Designing an antibody Fv against a propionyl-CoA carboxylase alpha chain

The target is the mitochondrial-like propionyl-CoA carboxylase alpha chain of Xenia sp. Carnegie-2017, or possibly one domain of it: MNETQNNYSRNMKEKPKEDLTPFLDSPMPGTVISVTCEPGQEVAEGQEVCVVEAMKMQNSLCVQKSGRIKKVNCKPGDKILEGDRLIELE

The starting Fv, with each chain numbered sequentially: VH: EVQLVESGGGLVQPDGSLRLSCAVSGYTFGPVDMSNWIRQTPGKGLEWVASVYDSGSAIYNPSVKGRITISRDGSKNTFYLQMNSLRAEDTAVYYCAKGGVENFVDYFDVWGQGTLVTVSS VL: DIQLTQSPSSLSASVGDRVTITCRASKSIRLSGTNLLNWYQQKPGRAPKLLIYAASTLQSGVPSRFSGSGSGTDFTLTISSLQPEDFATYYCQQDLGTPYTFGQGTKVEIK

Predicted complex (target, then binder):
Amino acid sequence: MNETQNNYSRNMKEKPKEDLTPFLDSPMPGTVISVTCEPGQEVAEGQEVCVVEAMKMQNSLCVQKSGRIKKVNCKPGDKILEGDRLIELE
Amino acid sequence: EVQLVESGGGLVQPDGSLRLSCAVSGYTFGPVDMSNWIRQTPGKGLEWVASVYDSGSAIYNPSVKGRITISRDGSKNTFYLQMNSLRAEDTAVYYCAKGGVENFVDYFDVWGQGTLVTVSS
Amino acid sequence: DIQLTQSPSSLSASVGDRVTITCRASKSIRLSGTNLLNWYQQKPGRAPKLLIYAASTLQSGVPSRFSGSGSGTDFTLTISSLQPEDFATYYCQQDLGTPYTFGQGTKVEIK
């Protein structure tokens, strides 16, 4: 086998999968209006999981991938900042 | 022009139930407006009880969780406080209030005149 | 829960006096440069009325003799020249997080 196959054989360990749990982090400062998901719930990509007030308008925050809700880190009335971790997927 | 009027207060026995109403005029609540109940005990200060958004999303003071429900009916002009399993410490003047928001600061900008709830045997 | 402690609990003052009321929060209630503290006035037999929001911003229609100051944990409401209609109890309130909480109140009596 050529050097490419030898590299394949010698490096057959898959790259480590990223060990990041999918998260929904707040994209903006605001106040949580509602949380439309629960721990254990299955959600689809693009599904609204919370609504926040920013600039006197409601903003729907949606998950970026399908999965099951592991943890909800916010509740209605909470003040949030950009980057705050609101929802964790498994 | 914005007016809030409470009703439904009165004398109730311990472990009883009471439903308070807040009629709103001169303002249409939008999705980011909170509808609120705050109570005041005689000789004591003010205590926030519950808030609800137009969506039906509600938040409660832990002191009343499980016994009290805030709701808004299909109309945006009236909201309610359902009070169950009432105790002597629930005796208070109950105010409804409109929430306002400015640069994510929330405040209670218009209040009703209050309705007295008395819990006694 | 965030506790708000006002000082004094009551005071007596004459018309024209400068009155200062303090509110101390059990933790900082400043978020992103904004102080999440509001002040209310309540006259006997009446509902509370919003005076000041965000620690220092005067609500529309409130006389300019009222002012608010402070940051973080320590806040002050000042009445620069007390008027007879200022006889009331004053409350601070935080909106950083639930449960929303009020101070215990400061009663201002006119001599």

All structures and binding effects here are computed predictions, not measurements.

Problem: Tell me if light-chain Y100→W compromises the predicted binding of the starting design.

Solution: It doesn't; it strengthens it in the model. The CDR-L3 tyrosine only grazes target G77, whereas tryptophan rests against it, and light-chain S32 gains contact with target L81. Glycine has no side chain, so it plausibly leaves room for the broader ring. This variant becomes the best design so far.

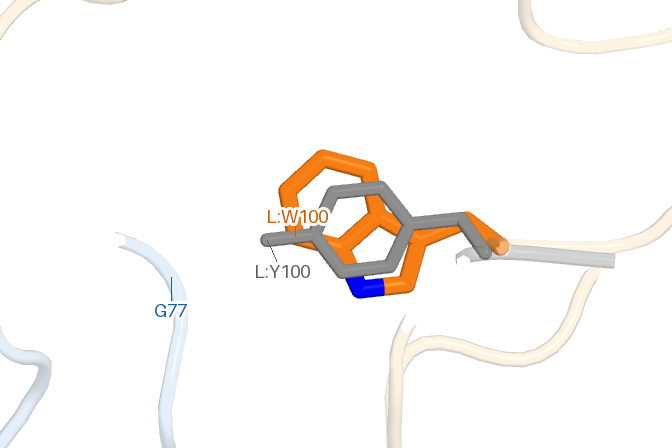
Light-chain Y100→W near target G77, with the old side chain in gray, the new in orange and the target in blue. Each close-up shows one of several predicted models, with close polar atoms joined by dashes; some don't hold up in repeat predictions, and the text doesn't count them.

Problem: Would heavy-chain E102→D likely compromise the binder's hold on the target?

Solution: Yes, the predicted hold loosens. The CDR-H3 glutamate forms a salt bridge with target K56, while aspartate, probably too short, makes no steady contact. Heavy-chain S57 also loses its hydrogen bond to target I33, and heavy-chain F104 its contact with target L81. Glutamate stays.

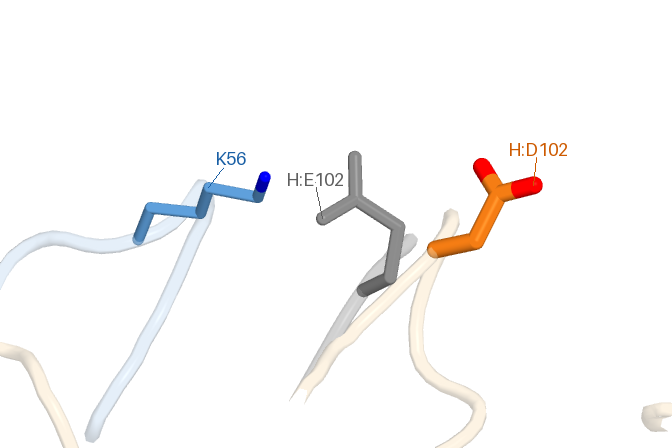
Heavy-chain E102→D near target K56.

Problem: Would heavy-chain S57→F be considered an affinity-maturing change?

Solution: No, it sharply erodes predicted affinity. This CDR-H2 serine hydrogen-bonds to the backbone of target I33 and lies against target S34. With phenylalanine, the binder cannot be placed reliably, so blaming the extra bulk or missing hydroxyl is only an inference. Serine stays.

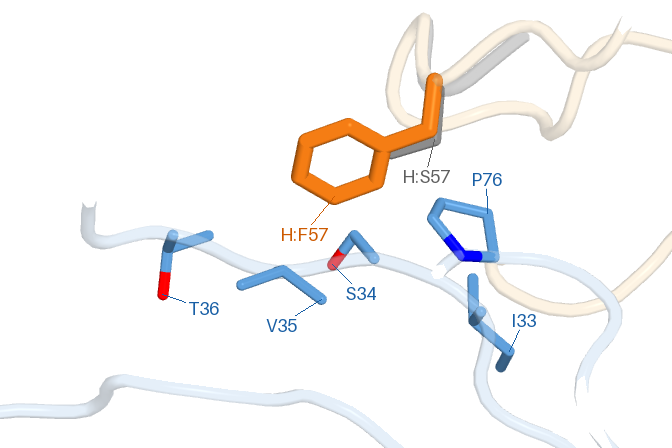
Heavy-chain S57→F laid onto the earlier design's pose, with target I33, S34, V35, T36 and P76.

Problem: Is the light-chain L96→R variant predicted to bind less well than the best design so far?

Solution: No, comparable binding is expected. Both leucine and arginine merely brush target K79 from CDR-L3, perhaps too lightly for the added charge to matter. The mutation is dropped.

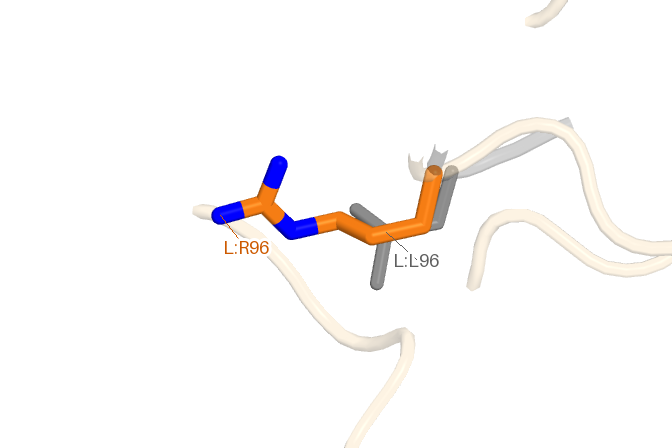
Light-chain L96→R, with no target residue close enough to draw.

Problem: In what direction, if any, would heavy-chain S55→E move binding?

Solution: Downward, by prediction. The CDR-H2 serine skims target I33 and S34, and glutamate finds no steady partner. So small a change in contacts does not explain the decline. Serine remains.

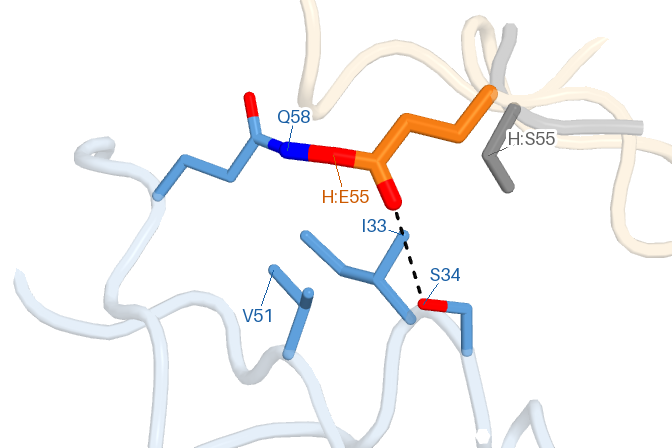
Heavy-chain S55→E with target I33, S34, V51 and Q58.

Problem: Tell me if heavy-chain V32→I compromises binding.

Solution: No, predicted binding is intact, at about the same level. The CDR-H1 valine nestles among target I33, E53, K56, M57 and Q58, and isoleucine reaches all but M57. An extra carbon seems tolerated without helping, so valine stays.

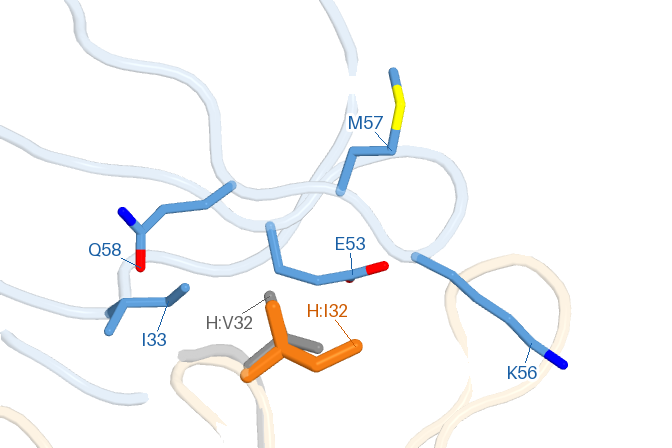
Heavy-chain V32→I with target I33, E53, K56, M57 and Q58.

Problem: Would heavy-chain V32→T likely compromise the binder's hold?

Solution: Yes, a weaker hold is expected. Of valine's target neighbors, threonine keeps only K56 and M57. Elsewhere in the heavy chain, P31 leaves target Q58, E102 loses its salt bridge to target K56, and F104 loses its backbone hydrogen bond to target K79. Threonine has nearly valine's shape but carries a hydroxyl, which suggests that this site prefers a nonpolar surface. Valine is retained.

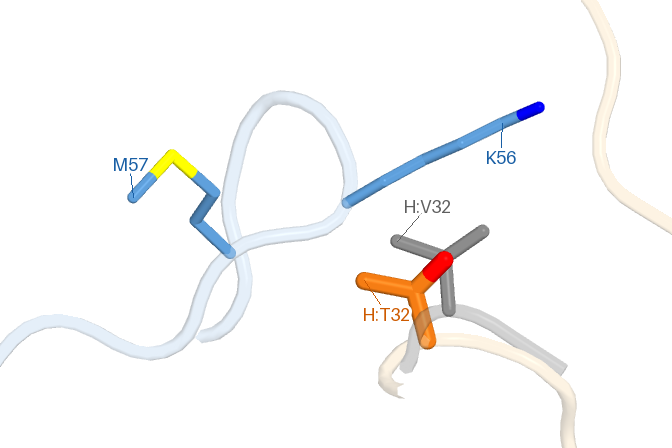
Heavy-chain V32→T with target K56 and M57, the old binder laid onto the new pose.

Problem: Would heavy-chain Y53→Q count as an affinity-maturing change?

Solution: No, modelled affinity falls steeply. The CDR-H2 tyrosine leans on target I33, and glutamine probably cannot replace a ring against that hydrophobic side chain. The variant's placement is too uncertain for its contacts to be read. Tyrosine stays.

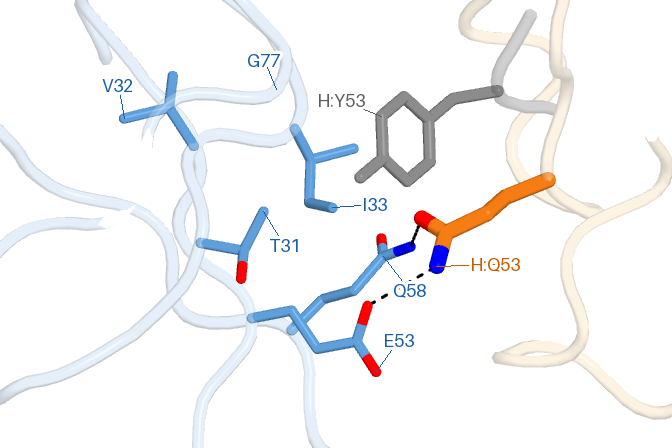
Heavy-chain Y53→Q with target T31, V32, I33, E53, Q58 and G77.

Problem: Would the heavy-chain D106→V variant be expected to bind less well than the best design so far?

Solution: Yes, weaker binding is predicted. The CDR-H3 aspartate makes a salt bridge with target K79 and a hydrogen bond to target T31. Valine only grazes that lysine, and its lack of a polar group is the likely cost. Heavy-chain V32 also slips from target M57 and Q58, and light-chain S32 from target L81. The mutation is dropped.

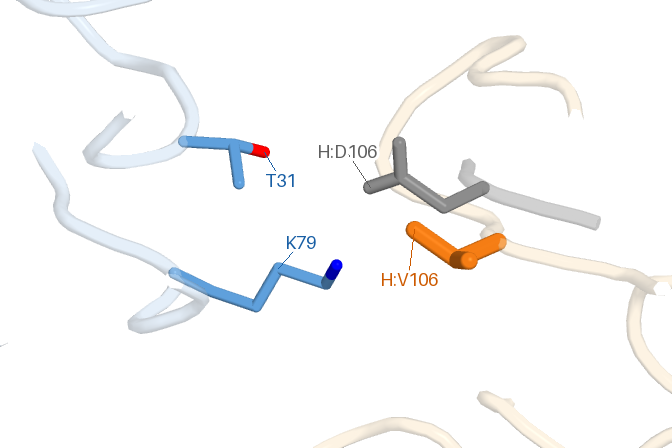
Heavy-chain D106→V with target T31 and K79.

Problem: In what direction, if any, would heavy-chain F104→S move binding?

Solution: Downward, in the model. The CDR-H3 phenylalanine covers target P29, G30, K79 and L81 and makes a backbone hydrogen bond to that lysine. Serine keeps only glancing contact with target G30 and K79, presumably being too small to span the patch. Phenylalanine remains.

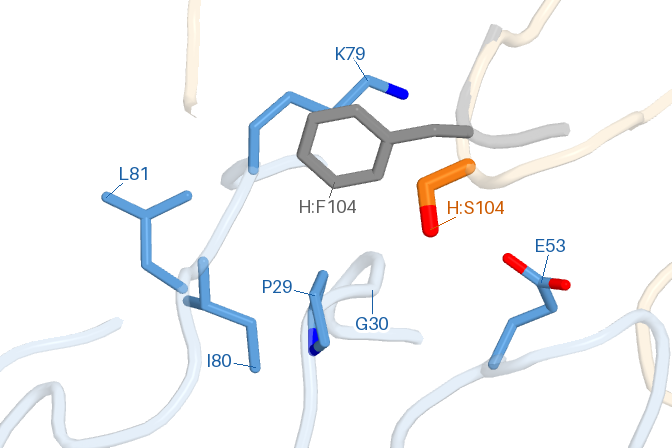
Heavy-chain F104→S with target P29, G30, E53, K79, I80 and L81.

Problem: Tell me if heavy-chain P31→L compromises binding.

Solution: Yes, predicted binding is compromised. Either residue meets target Q58 from CDR-H1, but with leucine, neighboring heavy-chain V32 loses target K56 and M57. Proline's restricted backbone may help position that valine. Proline stays.

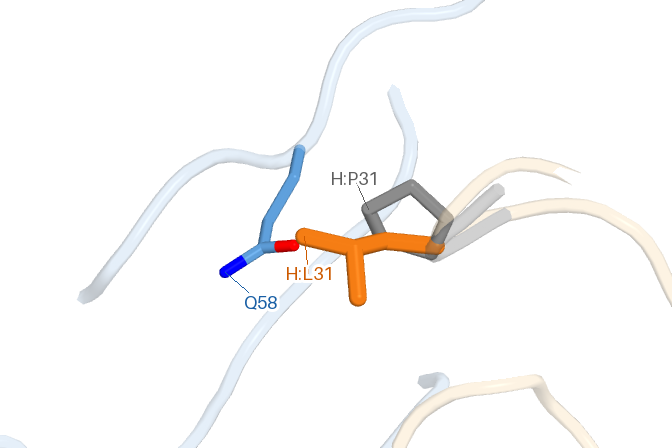
Heavy-chain P31→L near target Q58.

Problem: Would light-chain L36→M likely compromise the binder's hold?

Solution: Unlikely; the computed hold is about the same. Both side chains lie against target K79 from CDR-L1, and either nonpolar group may suit the lysine's hydrocarbon stem. Leucine is retained.

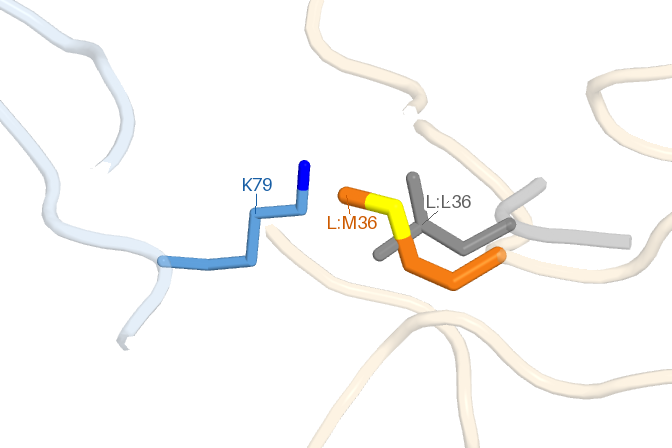
Light-chain L36→M near target K79.

Problem: Would light-chain L31→F be considered an affinity-maturing change?

Solution: Yes, predicted affinity rises. In the best design so far, this CDR-L1 leucine contacts only target L81, whereas phenylalanine spreads across target P29, K79, I80 and L81. The wider coverage apparently outweighs losses nearby, where heavy-chain F104 stops packing against target K79 and L81 and heavy-chain D106 loses its hydrogen bond to target T31. The mutation is carried forward.

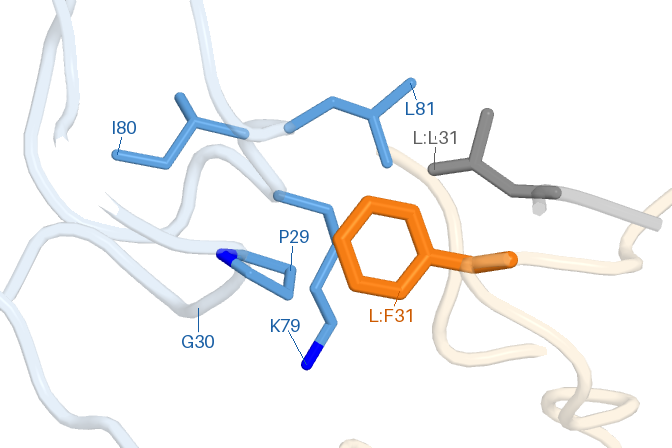
Light-chain L31→F with target P29, G30, K79, I80 and L81.

Problem: Is the heavy-chain V32→F variant predicted to bind less well than the best design so far?

Solution: Yes, far weaker binding is expected. Phenylalanine touches the same target residues as valine, and heavy-chain Y53 even gains target P76, but heavy-chain S57 loses its hydrogen bond to the backbone of target I33. Since isoleucine is tolerated, the ring may exceed the available space and shift the nearby CDR-H2. Valine stays.

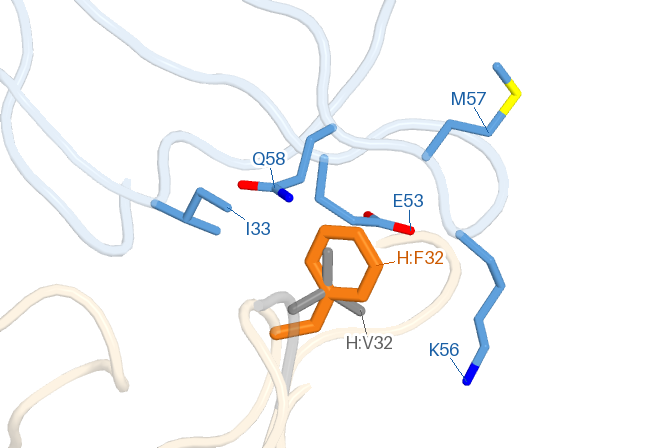
Heavy-chain V32→F with target I33, E53, K56, M57 and Q58.

Problem: In what direction, if any, would heavy-chain S57→Y move binding?

Solution: Steeply downward, by prediction. Tyrosine still meets target S34 but gives up serine's hydrogen bond to target I33 and its contact with target P76. Light-chain F31 also loses target P29. Together with the phenylalanine variant, this suggests that a large ring fits poorly here, with or without a hydroxyl. Serine remains.

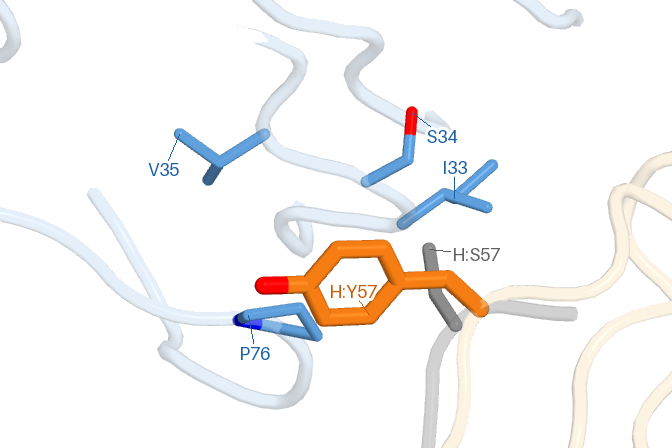
Heavy-chain S57→Y with target I33, S34, V35 and P76.

Problem: Tell me if heavy-chain M34→R compromises binding.

Solution: It doesn't; predicted binding strengthens. The CDR-H1 methionine has no steady target contact, while arginine just reaches target G77, and light-chain W100 settles back against that glycine. Meanwhile heavy-chain S57 loses target P76, heavy-chain F104 loses target G30, and light-chain F31 loses target P29. These mixed changes do not clearly explain the gain. The mutation is carried forward.

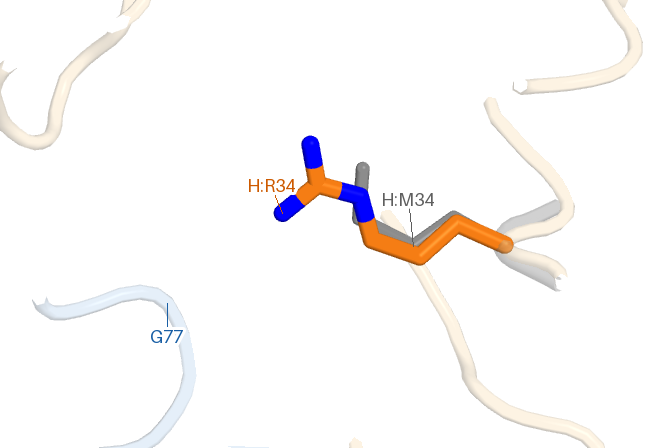
Heavy-chain M34→R near target G77.

Problem: Would heavy-chain I59→M likely compromise the binder's hold?

Solution: Unlikely; the modelled hold stays about the same. Both residues rest on target P76 from CDR-H2, so this nonpolar contact seems to accept either shape. Isoleucine stays.

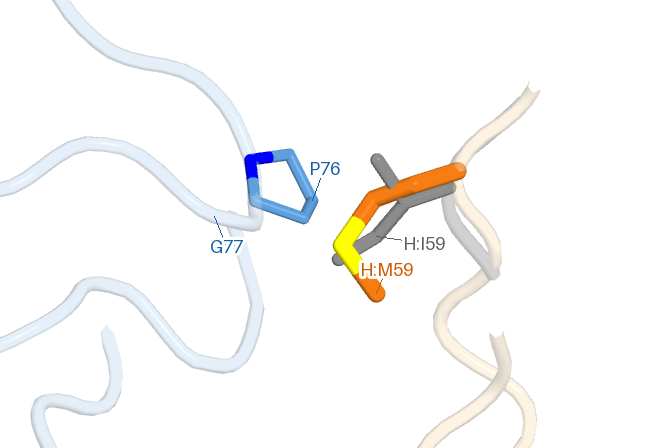
Heavy-chain I59→M with target P76 and G77.

Problem: Would heavy-chain D106→N count as an affinity-maturing change?

Solution: Yes, it is predicted to mature affinity. A hydrogen bond replaces the salt bridge to target K79, and light-chain F31 regains target P29. The gain comes even though light-chain L96 loses contact with target K79 and heavy-chain R34 now sits near that lysine's like charge. Given the decline with valine, this position seems to need a polar group more than a negative charge. The mutation is kept.

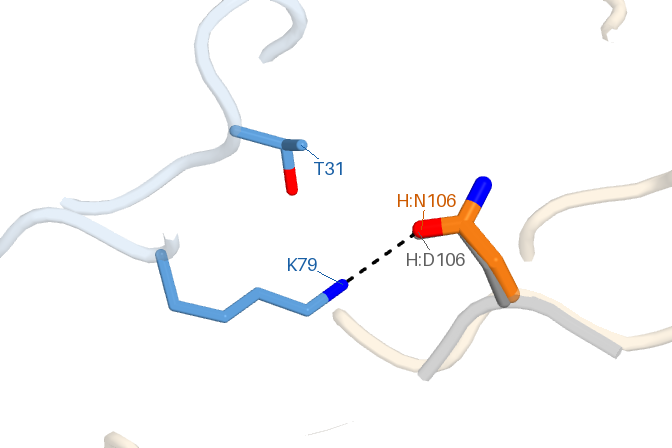
Heavy-chain D106→N with target T31 and K79.

The best design overall combines light-chain L31→F/Y100→W with heavy-chain M34→R/D106→N. Its interface is confidently modelled, and its predicted binding is far better than that of the starting design.

Its sequence: VH: EVQLVESGGGLVQPDGSLRLSCAVSGYTFGPVDRSNWIRQTPGKGLEWVASVYDSGSAIYNPSVKGRITISRDGSKNTFYLQMNSLRAEDTAVYYCAKGGVENFVNYFDVWGQGTLVTVSS VL: DIQLTQSPSSLSASVGDRVTITCRASKSIRFSGTNLLNWYQQKPGRAPKLLIYAASTLQSGVPSRFSGSGSGTDFTLTISSLQPEDFATYYCQQDLGTPWTFGQGTKVEIK

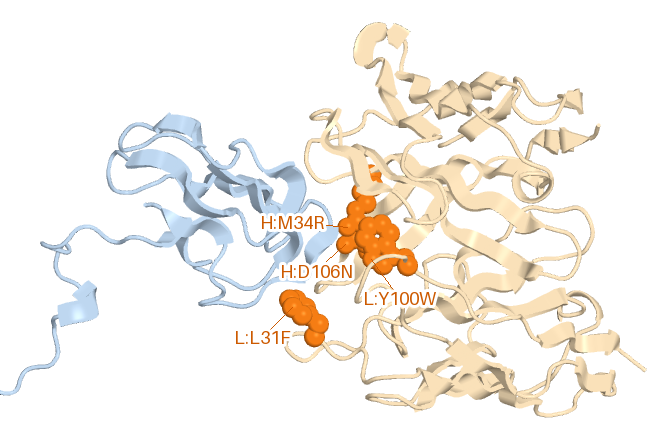
The whole final complex, with the target in pale blue, the binder in pale orange and the side chains that differ from the start as orange spheres.

Around target K79, the predictions favor polar partners flanked by aromatic rings. Light-chain D95 supplies a salt bridge, heavy-chain N106 a hydrogen bond, and leucine or methionine at light-chain 36 a nonpolar surface. Light-chain F31 and heavy-chain F104 cover the patch around target P29 and L81, and light-chain W100 lies over target G77. Arginine is preferred to methionine at heavy-chain 34, for unclear reasons.

Across the rest of the site, they favor a heavy chain with proline at 31 against target Q58, valine or isoleucine at 32, and tyrosine at 53 against target I33. The same chain does best with a small hydrogen-bonding serine at 57, isoleucine or methionine at 59 against target P76, and a glutamate at 102 long enough to reach target K56. The heavy-chain changes they disfavor are large rings at 32 or 57, smaller polar replacements for the rings at 53 or 104, leucine at 31, threonine at 32, glutamate at 55, a shorter acid at 102 and nonpolar valine at 106.